Engineer: The target is basic phospholipase A2 nigroxin B from Micrurus nigrocinctus.

Target sequence: NLIDFKNMIKCTNTRHWVSFTNYGCYCGYGGSGTPVDELDKCCQVHDKCYDTAKHVCKCSPSMTMYSYDCSEGKLTCKDNNTKCKDFVCNCDRTAALCFAKAPYNNKNFKIDPTKGCQ

Starting nanobody sequence: QLQLVESGGGLVQPGGSLRLSCEASGSVDLILDMAWYRQAPGKQRELVAWISSSGNTIYADSVKGRFTISRDNAKNTVYLQMNSLRPEDTAIYYCAAKAFEGSSVDEHWGKGTPVTVSS

The two are predicted to dock like this:
Amino acid sequence: NLIDFKNMIKCTNTRHWVSFTNYGCYCGYGGSGTPVDELDKCCQVHDKCYDTAKHVCKCSPSMTMYSYDCSEGKLTCKDNNTKCKDFVCNCDRTAALCFAKAPYNNKNFKIDPTKGCQ
Amino acid sequence: QLQLVESGGGLVQPGGSLRLSCEASGSVDLILDMAWYRQAPGKQRELVAWISSSGNTIYADSVKGRFTISRDNAKNTVYLQMNSLRPEDTAIYYCAAKAFEGSSVDEHWGKGTPVTVSS
Repeated sequence: NLIDFKNMIKCTNTRHWVSFTNYGCYCGYGGSGTPVDELDKCCQVHDKCYDTAKHVCKCSPSMTMYSYDCSEGKLTCKDNNTKCKDFVCNCDRTAALCFAKAPYNNKNFKIDPTKGCQ
Repeated sequence: QLQLVESGGGLVQPGGSLRLSCEASGSVDLILDMAWYRQAPGKQRELVAWISSSGNTIYADSVKGRFTISRDNAKNTVYLQMNSLRPEDTAIYYCAAKAFEGSSVDEHWGKGTPVTVSS
């Protein structure tokens, strides 16, 4: 769920998780256009992953609680009885690791999507 | 650049079997999960099977029990064993992979391999 995702970000990133909630064209609510940078591409992939979870697993990714471990810098999804939990966990894990690698450009925080996301 | 090349498609009678292969090649830092999608004429592309880097799998309801996805991480290859094929399995089958490239992740797609199931 989104709390699990927030905690993954806290475990893998030094930047506060709020920094990723309204960034570029894809980080946060909605999404359209060409991603503005590498971090925005992380979010675009994550959005598509969530769409797949909704349509294939028929679960709400924001509400799906999964089991994960994050210790000594290693983020792993634990084995679960339901495949939807594994799928959503991997969506979130990929994004958290991607956020940790991608450069953060302050100018892309809270951009106007009507001017750059078409 | 990661490139995905599918093979193994063709024409088969109902009840038959096919084995699709998708080989990933090129310069990437890490291939994460891999999947098979399909698109029938006039329909949206849909996920058929998915496999994580650790081997966990998920299947569309329409293929459960008939199709098996598997992965050879040493060869960066994913397979789809399709058994008990039905006319509604007719589609172009696409391989997809998520991979880290530099400072980000991308979703890569093959060009597709056609599968036709008919008498």

All structures here are computed models, and the outcomes drawn from them are predictions rather than measurements.

The first candidate is V105L in the binder's CDR3, numbering each chain sequentially. How does it fare?

Analyst: It is about level with the start, which remains the working design. Leucine lies against the same target residues as valine: Val45, Thr94 and Cys98. The binder's neighbouring Ser103 and Ser104 trade some contacts for others, so the longer side chain seems to fit with a local adjustment but no net benefit.

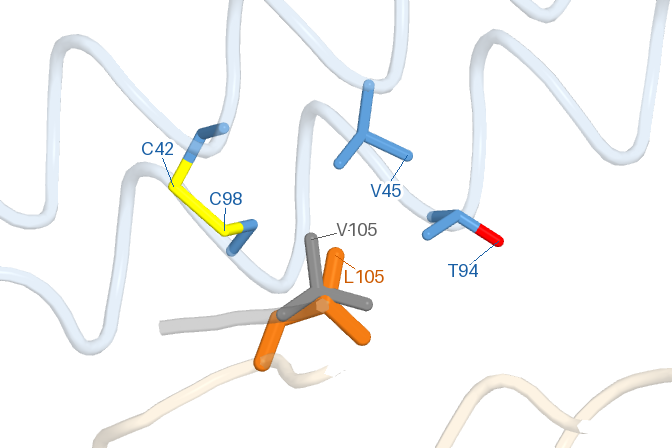
V105L beside target Val45, Thr94 and Cys98, with the old side chain gray, the new one orange and target residues blue. Only one of the repeated predictions is pictured each time, with dashes for its possible hydrogen bonds; some don't hold up in repeat predictions, and the text doesn't count them.

Engineer: What about W50Y in CDR2?

Analyst: That is far inferior by the score. Trp50 rests against the target's Phe87 and Asn90, and with tyrosine the complex has no reliable predicted arrangement. Both residues are aromatic, but tyrosine's single ring may cover too little of this patch.

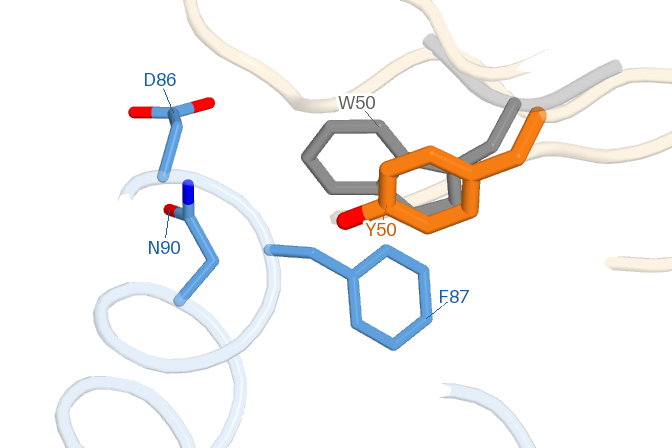
W50Y with target Asp86, Phe87 and Asn90.

Engineer: And I58L, also in CDR2?

Analyst: The modelled interface improves, and this becomes the working design. Ile58 touches the target's Cys57, Lys83 and Phe87, whereas Leu58 touches Val56, Cys57 and Phe87. The two side chains are the same size but branch at different carbons, so leucine's shape probably suits this hydrophobic cluster better.

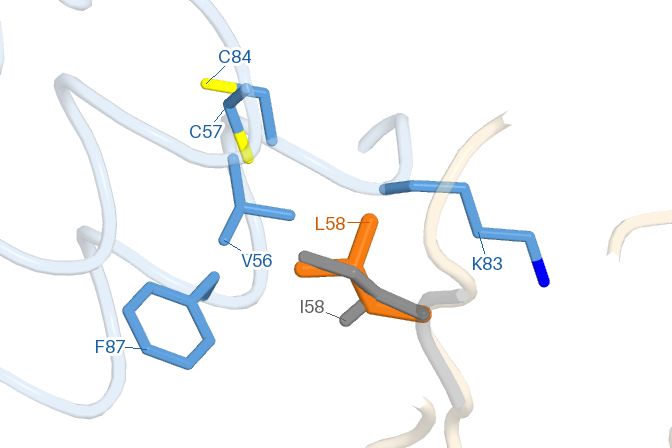
I58L among target Val56, Cys57, Lys83 and Phe87.

Engineer: What does K98W do in CDR3?

Analyst: The modelled interface deteriorates sharply. The binder's Lys98 leans on target Val45, presumably through the hydrocarbon part of its side chain. With tryptophan, the binder cannot be placed with confidence. A broad, rigid ring may not fit where a slender, flexible chain does.

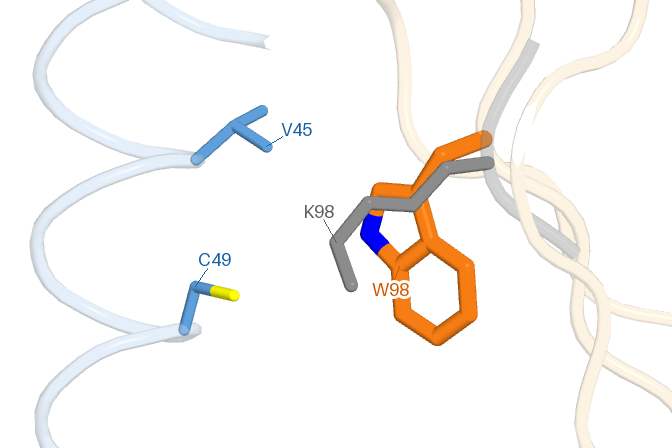
K98W near target Val45 and Cys49.

Engineer: How does N56S in CDR2 compare?

Analyst: It is superior by the score and joins I58L in the working design. Both Asn56 and Ser56 sit against the target's Asp86 and hydrogen-bond to it, so the contacts don't explain the gain. They do show that a short hydroxyl side chain can reach that carboxylate.

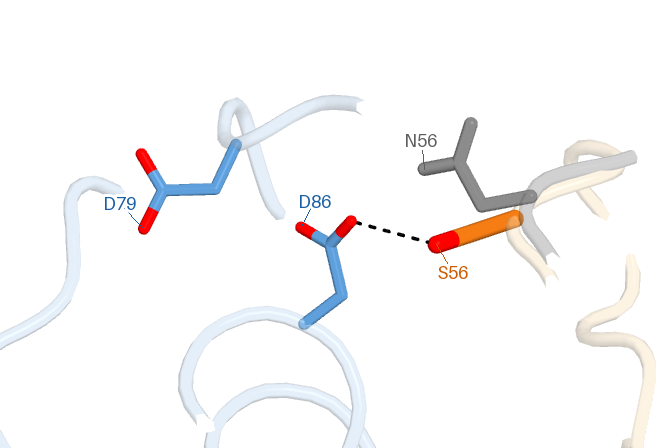
N56S with target Asp79 and Asp86.

Engineer: What happens with S104I in CDR3?

Analyst: By the score, it is much inferior. Ser104 nestles against the target's Glu38 and hydrogen-bonds to its backbone. Isoleucine still touches Glu38 but has no hydroxyl to make that bond. The lost bond, the added bulk or both probably outweigh a new contact between binder Ser103 and target Lys101.

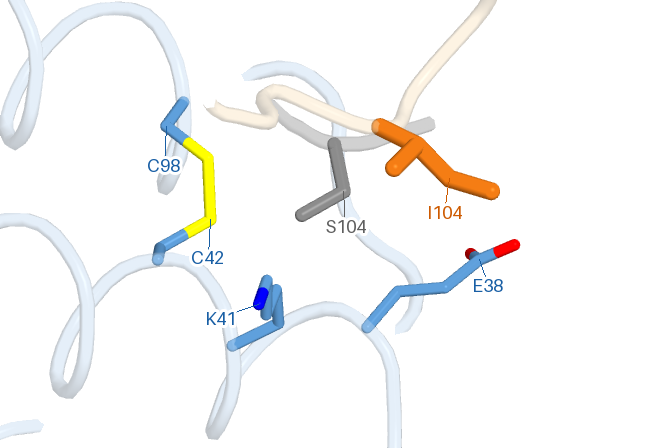
S104I beside target Glu38, Lys41, Cys42 and Cys98.

Engineer: Where does D29S, in CDR1, come out?

Analyst: Essentially even, so the working design keeps Asp29. The aspartate only grazes the target's Lys101, and serine has no consistent partner. Opposite charges can attract, but so marginal an encounter appears to contribute little.

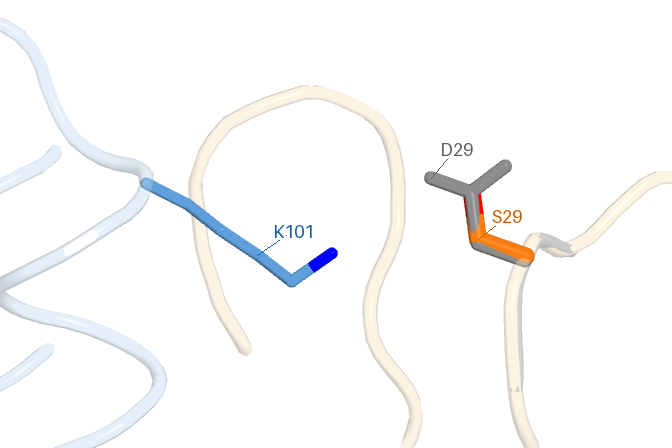
D29S and target Lys101.

Engineer: And S53A in CDR2?

Analyst: The score hardly moves, and the mutation is not kept. Neither serine nor alanine makes lasting contact with the target, which may be why losing this hydroxyl matters so little.

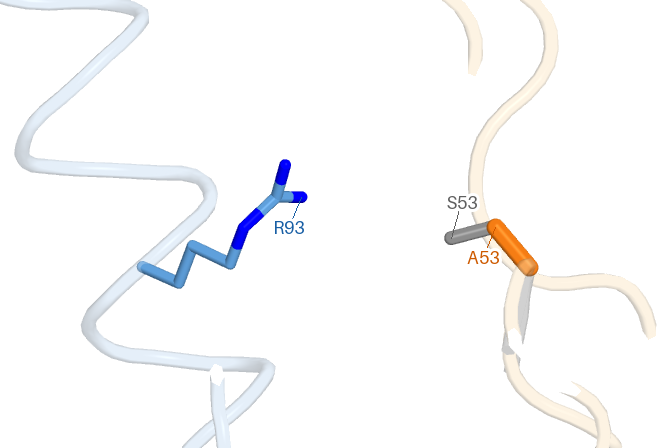
S53A shown with target Arg93.

Engineer: How does the candidate with S104W in CDR3 do?

Analyst: Its modelled interface deteriorates greatly. Like isoleucine, tryptophan stays against the target's Glu38 but loses serine's hydrogen bond to that residue's backbone. Two differently shaped hydrophobic residues give the same result, suggesting that this spot suits a small hydrogen-bond donor. Both are larger than serine, though, so neither separates the effect of size from that of the bond.

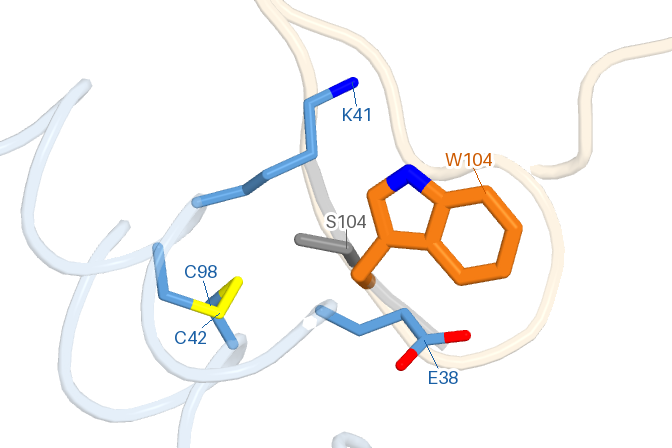
S104W beside target Glu38, Lys41, Cys42 and Cys98.

Engineer: What comes of L58A in CDR2?

Analyst: It is inferior by a wide margin. In the current working design, Leu58 reaches the target's Val56, Cys57, Lys83 and Phe87. Cutting it back to a methyl group leaves no dependable model of the complex. Alongside the isoleucine comparison, this suggests that the site needs hydrophobic volume, with shape refining the fit.

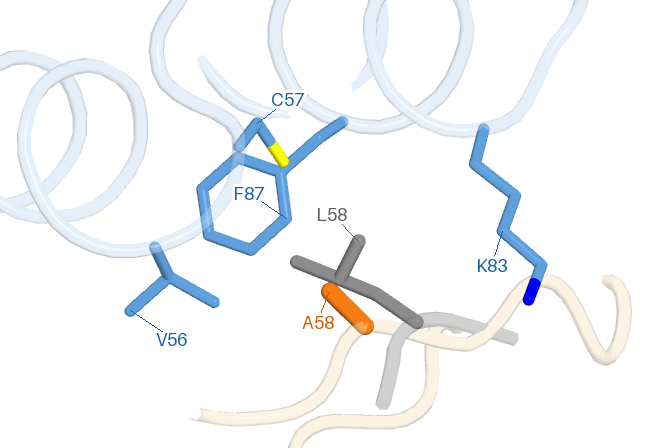
L58A among target Val56, Cys57, Lys83 and Phe87.

Engineer: What is the result for K98I in CDR3?

Analyst: A large deterioration of the modelled interface. Isoleucine keeps lysine's contact with target Val45, and binder Glu107 gains a salt bridge to target Lys48, but binder Val105 loses touch with target Thr94. Branching close to the backbone may shift the loop. Since tryptophan also does poorly, lysine's flexibility or charge could matter beyond the contact it makes.

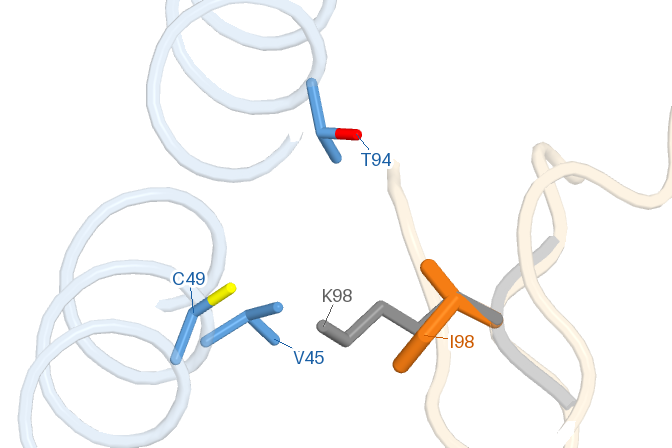
K98I with target Val45, Cys49 and Thr94.

Engineer: And F100Y, in the same loop?

Analyst: That candidate is far inferior by the score. Phe100 lies against the target's Leu97, Cys98 and Lys101, while tyrosine retains only Lys101. New hydrogen bonds from binder Ser103 to target Glu38 do not make up the difference. Burying a hydroxyl without a partner is costly, which may push the ring off the nonpolar patch.

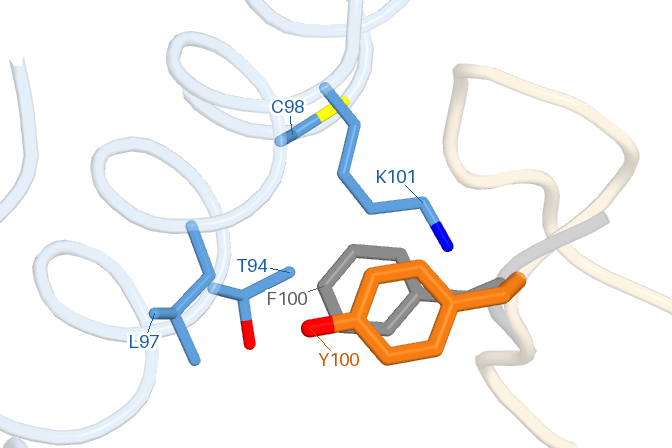
F100Y near target Leu97, Cys98 and Lys101.

Engineer: How about D33R in CDR1?

Analyst: The modelled interface deteriorates severely. Asp33 has no persistent contact with the target, yet with arginine the binder's placement becomes uncertain. No lost contact of the aspartate accounts for this. A long, positive side chain might crowd the interface or disturb the binder's own loops.

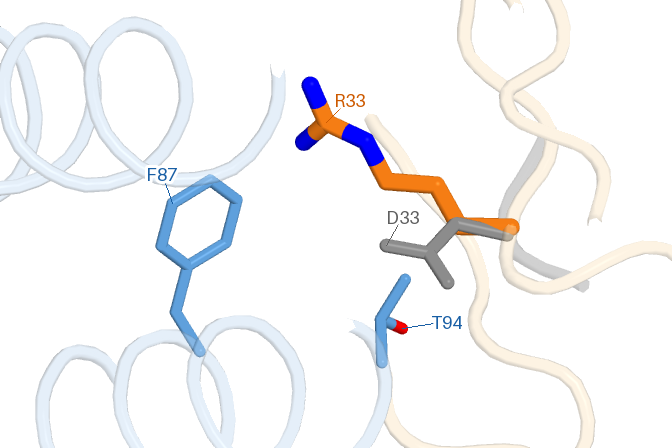
D33R laid onto the earlier design's pose, with target Phe87 and Thr94.

Engineer: What does W50L in CDR2 give?

Analyst: A greatly inferior candidate by the score. As with tyrosine, replacing the tryptophan that covers the target's Phe87 and Asn90 leaves no trustworthy predicted complex. Neither a smaller aromatic residue nor an aliphatic one stands in for it, so the breadth of the indole ring is likely important.

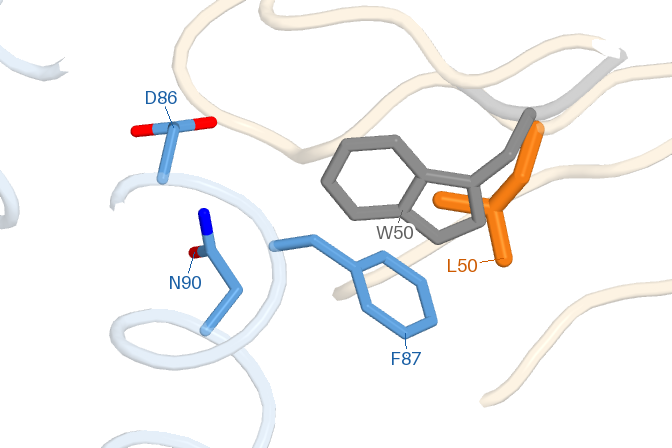
W50L with target Asp86, Phe87 and Asn90.

Engineer: How does S54K in CDR2 fare?

Analyst: The modelled interface improves, and the mutation enters the working design. Ser54 has no regular partner, but lysine forms a salt bridge with the target's Asp79 and a hydrogen bond to the backbone of its Cys77. The binder's framework Leu47 also picks up target Thr52. Lysine's reach and charge seem to suit this spot: even a basic target can offer a local acidic partner.

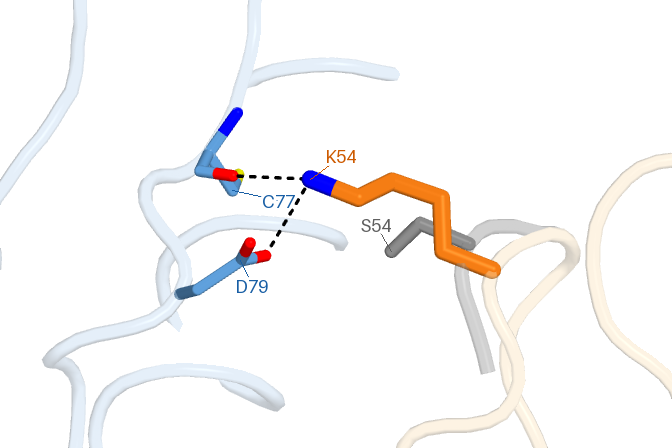
S54K beside target Cys77 and Asp79.

Engineer: And L32N in CDR1?

Analyst: It comes out much inferior by the score. Leu32 rests on the target's Thr94, whereas asparagine loses that contact and merely brushes target Arg93. The side chains are similar in size, so the likely cost is swapping a nonpolar surface for an amide that prefers water or hydrogen-bond partners.

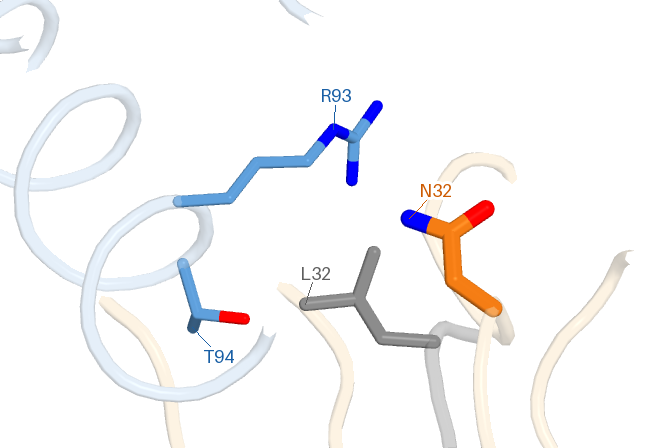
L32N with target Arg93 and Thr94.

Engineer: Which design ranks highest overall?

Analyst: The one carrying I58L, N56S and S54K, all in CDR2. It is far superior to the start by the score, and its interface is predicted with confidence.

Final sequence: QLQLVESGGGLVQPGGSLRLSCEASGSVDLILDMAWYRQAPGKQRELVAWISSKGSTLYADSVKGRFTISRDNAKNTVYLQMNSLRPEDTAIYYCAAKAFEGSSVDEHWGKGTPVTVSS

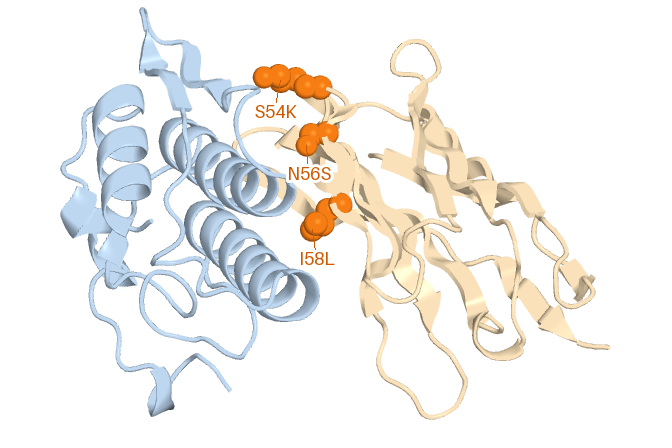
The whole final complex, with the target pale blue, the binder pale orange and the side chains that differ from the start as orange spheres.

Engineer: So what does this target want from a binder?

Analyst: The predictions favor closely fitted, mostly nonpolar side chains against its helices. That means the binder's broad Trp50 on target Phe87 and Asn90, Leu58 in the cluster around target Val56, Cys57 and Phe87, Phe100 on target Leu97 and Cys98, and Leu32 on target Thr94. Beside target Val45, binder position 105 accepts valine or leucine, while position 98 prefers flexible lysine to isoleucine or tryptophan.

Around that core, they favor polar residues of suitable length: small serines at binder positions 56 and 104 for target Asp86 and the Glu38 backbone, and a long, positive lysine at 54 for target Asp79 and the Cys77 backbone. Binder Asp106 also pairs with target Lys41, and binder Thr57 with target Lys83, though no candidate tests either.

In the binder, the predictions argue against shrinking Trp50 or Leu58, adding polarity at 32 or 100, putting hydrophobic bulk at 104, or placing arginine at 33. Positions 29 and 53 tolerate the small substitutions tried, but position 33 shows that a residue without a target contact is not necessarily free to change.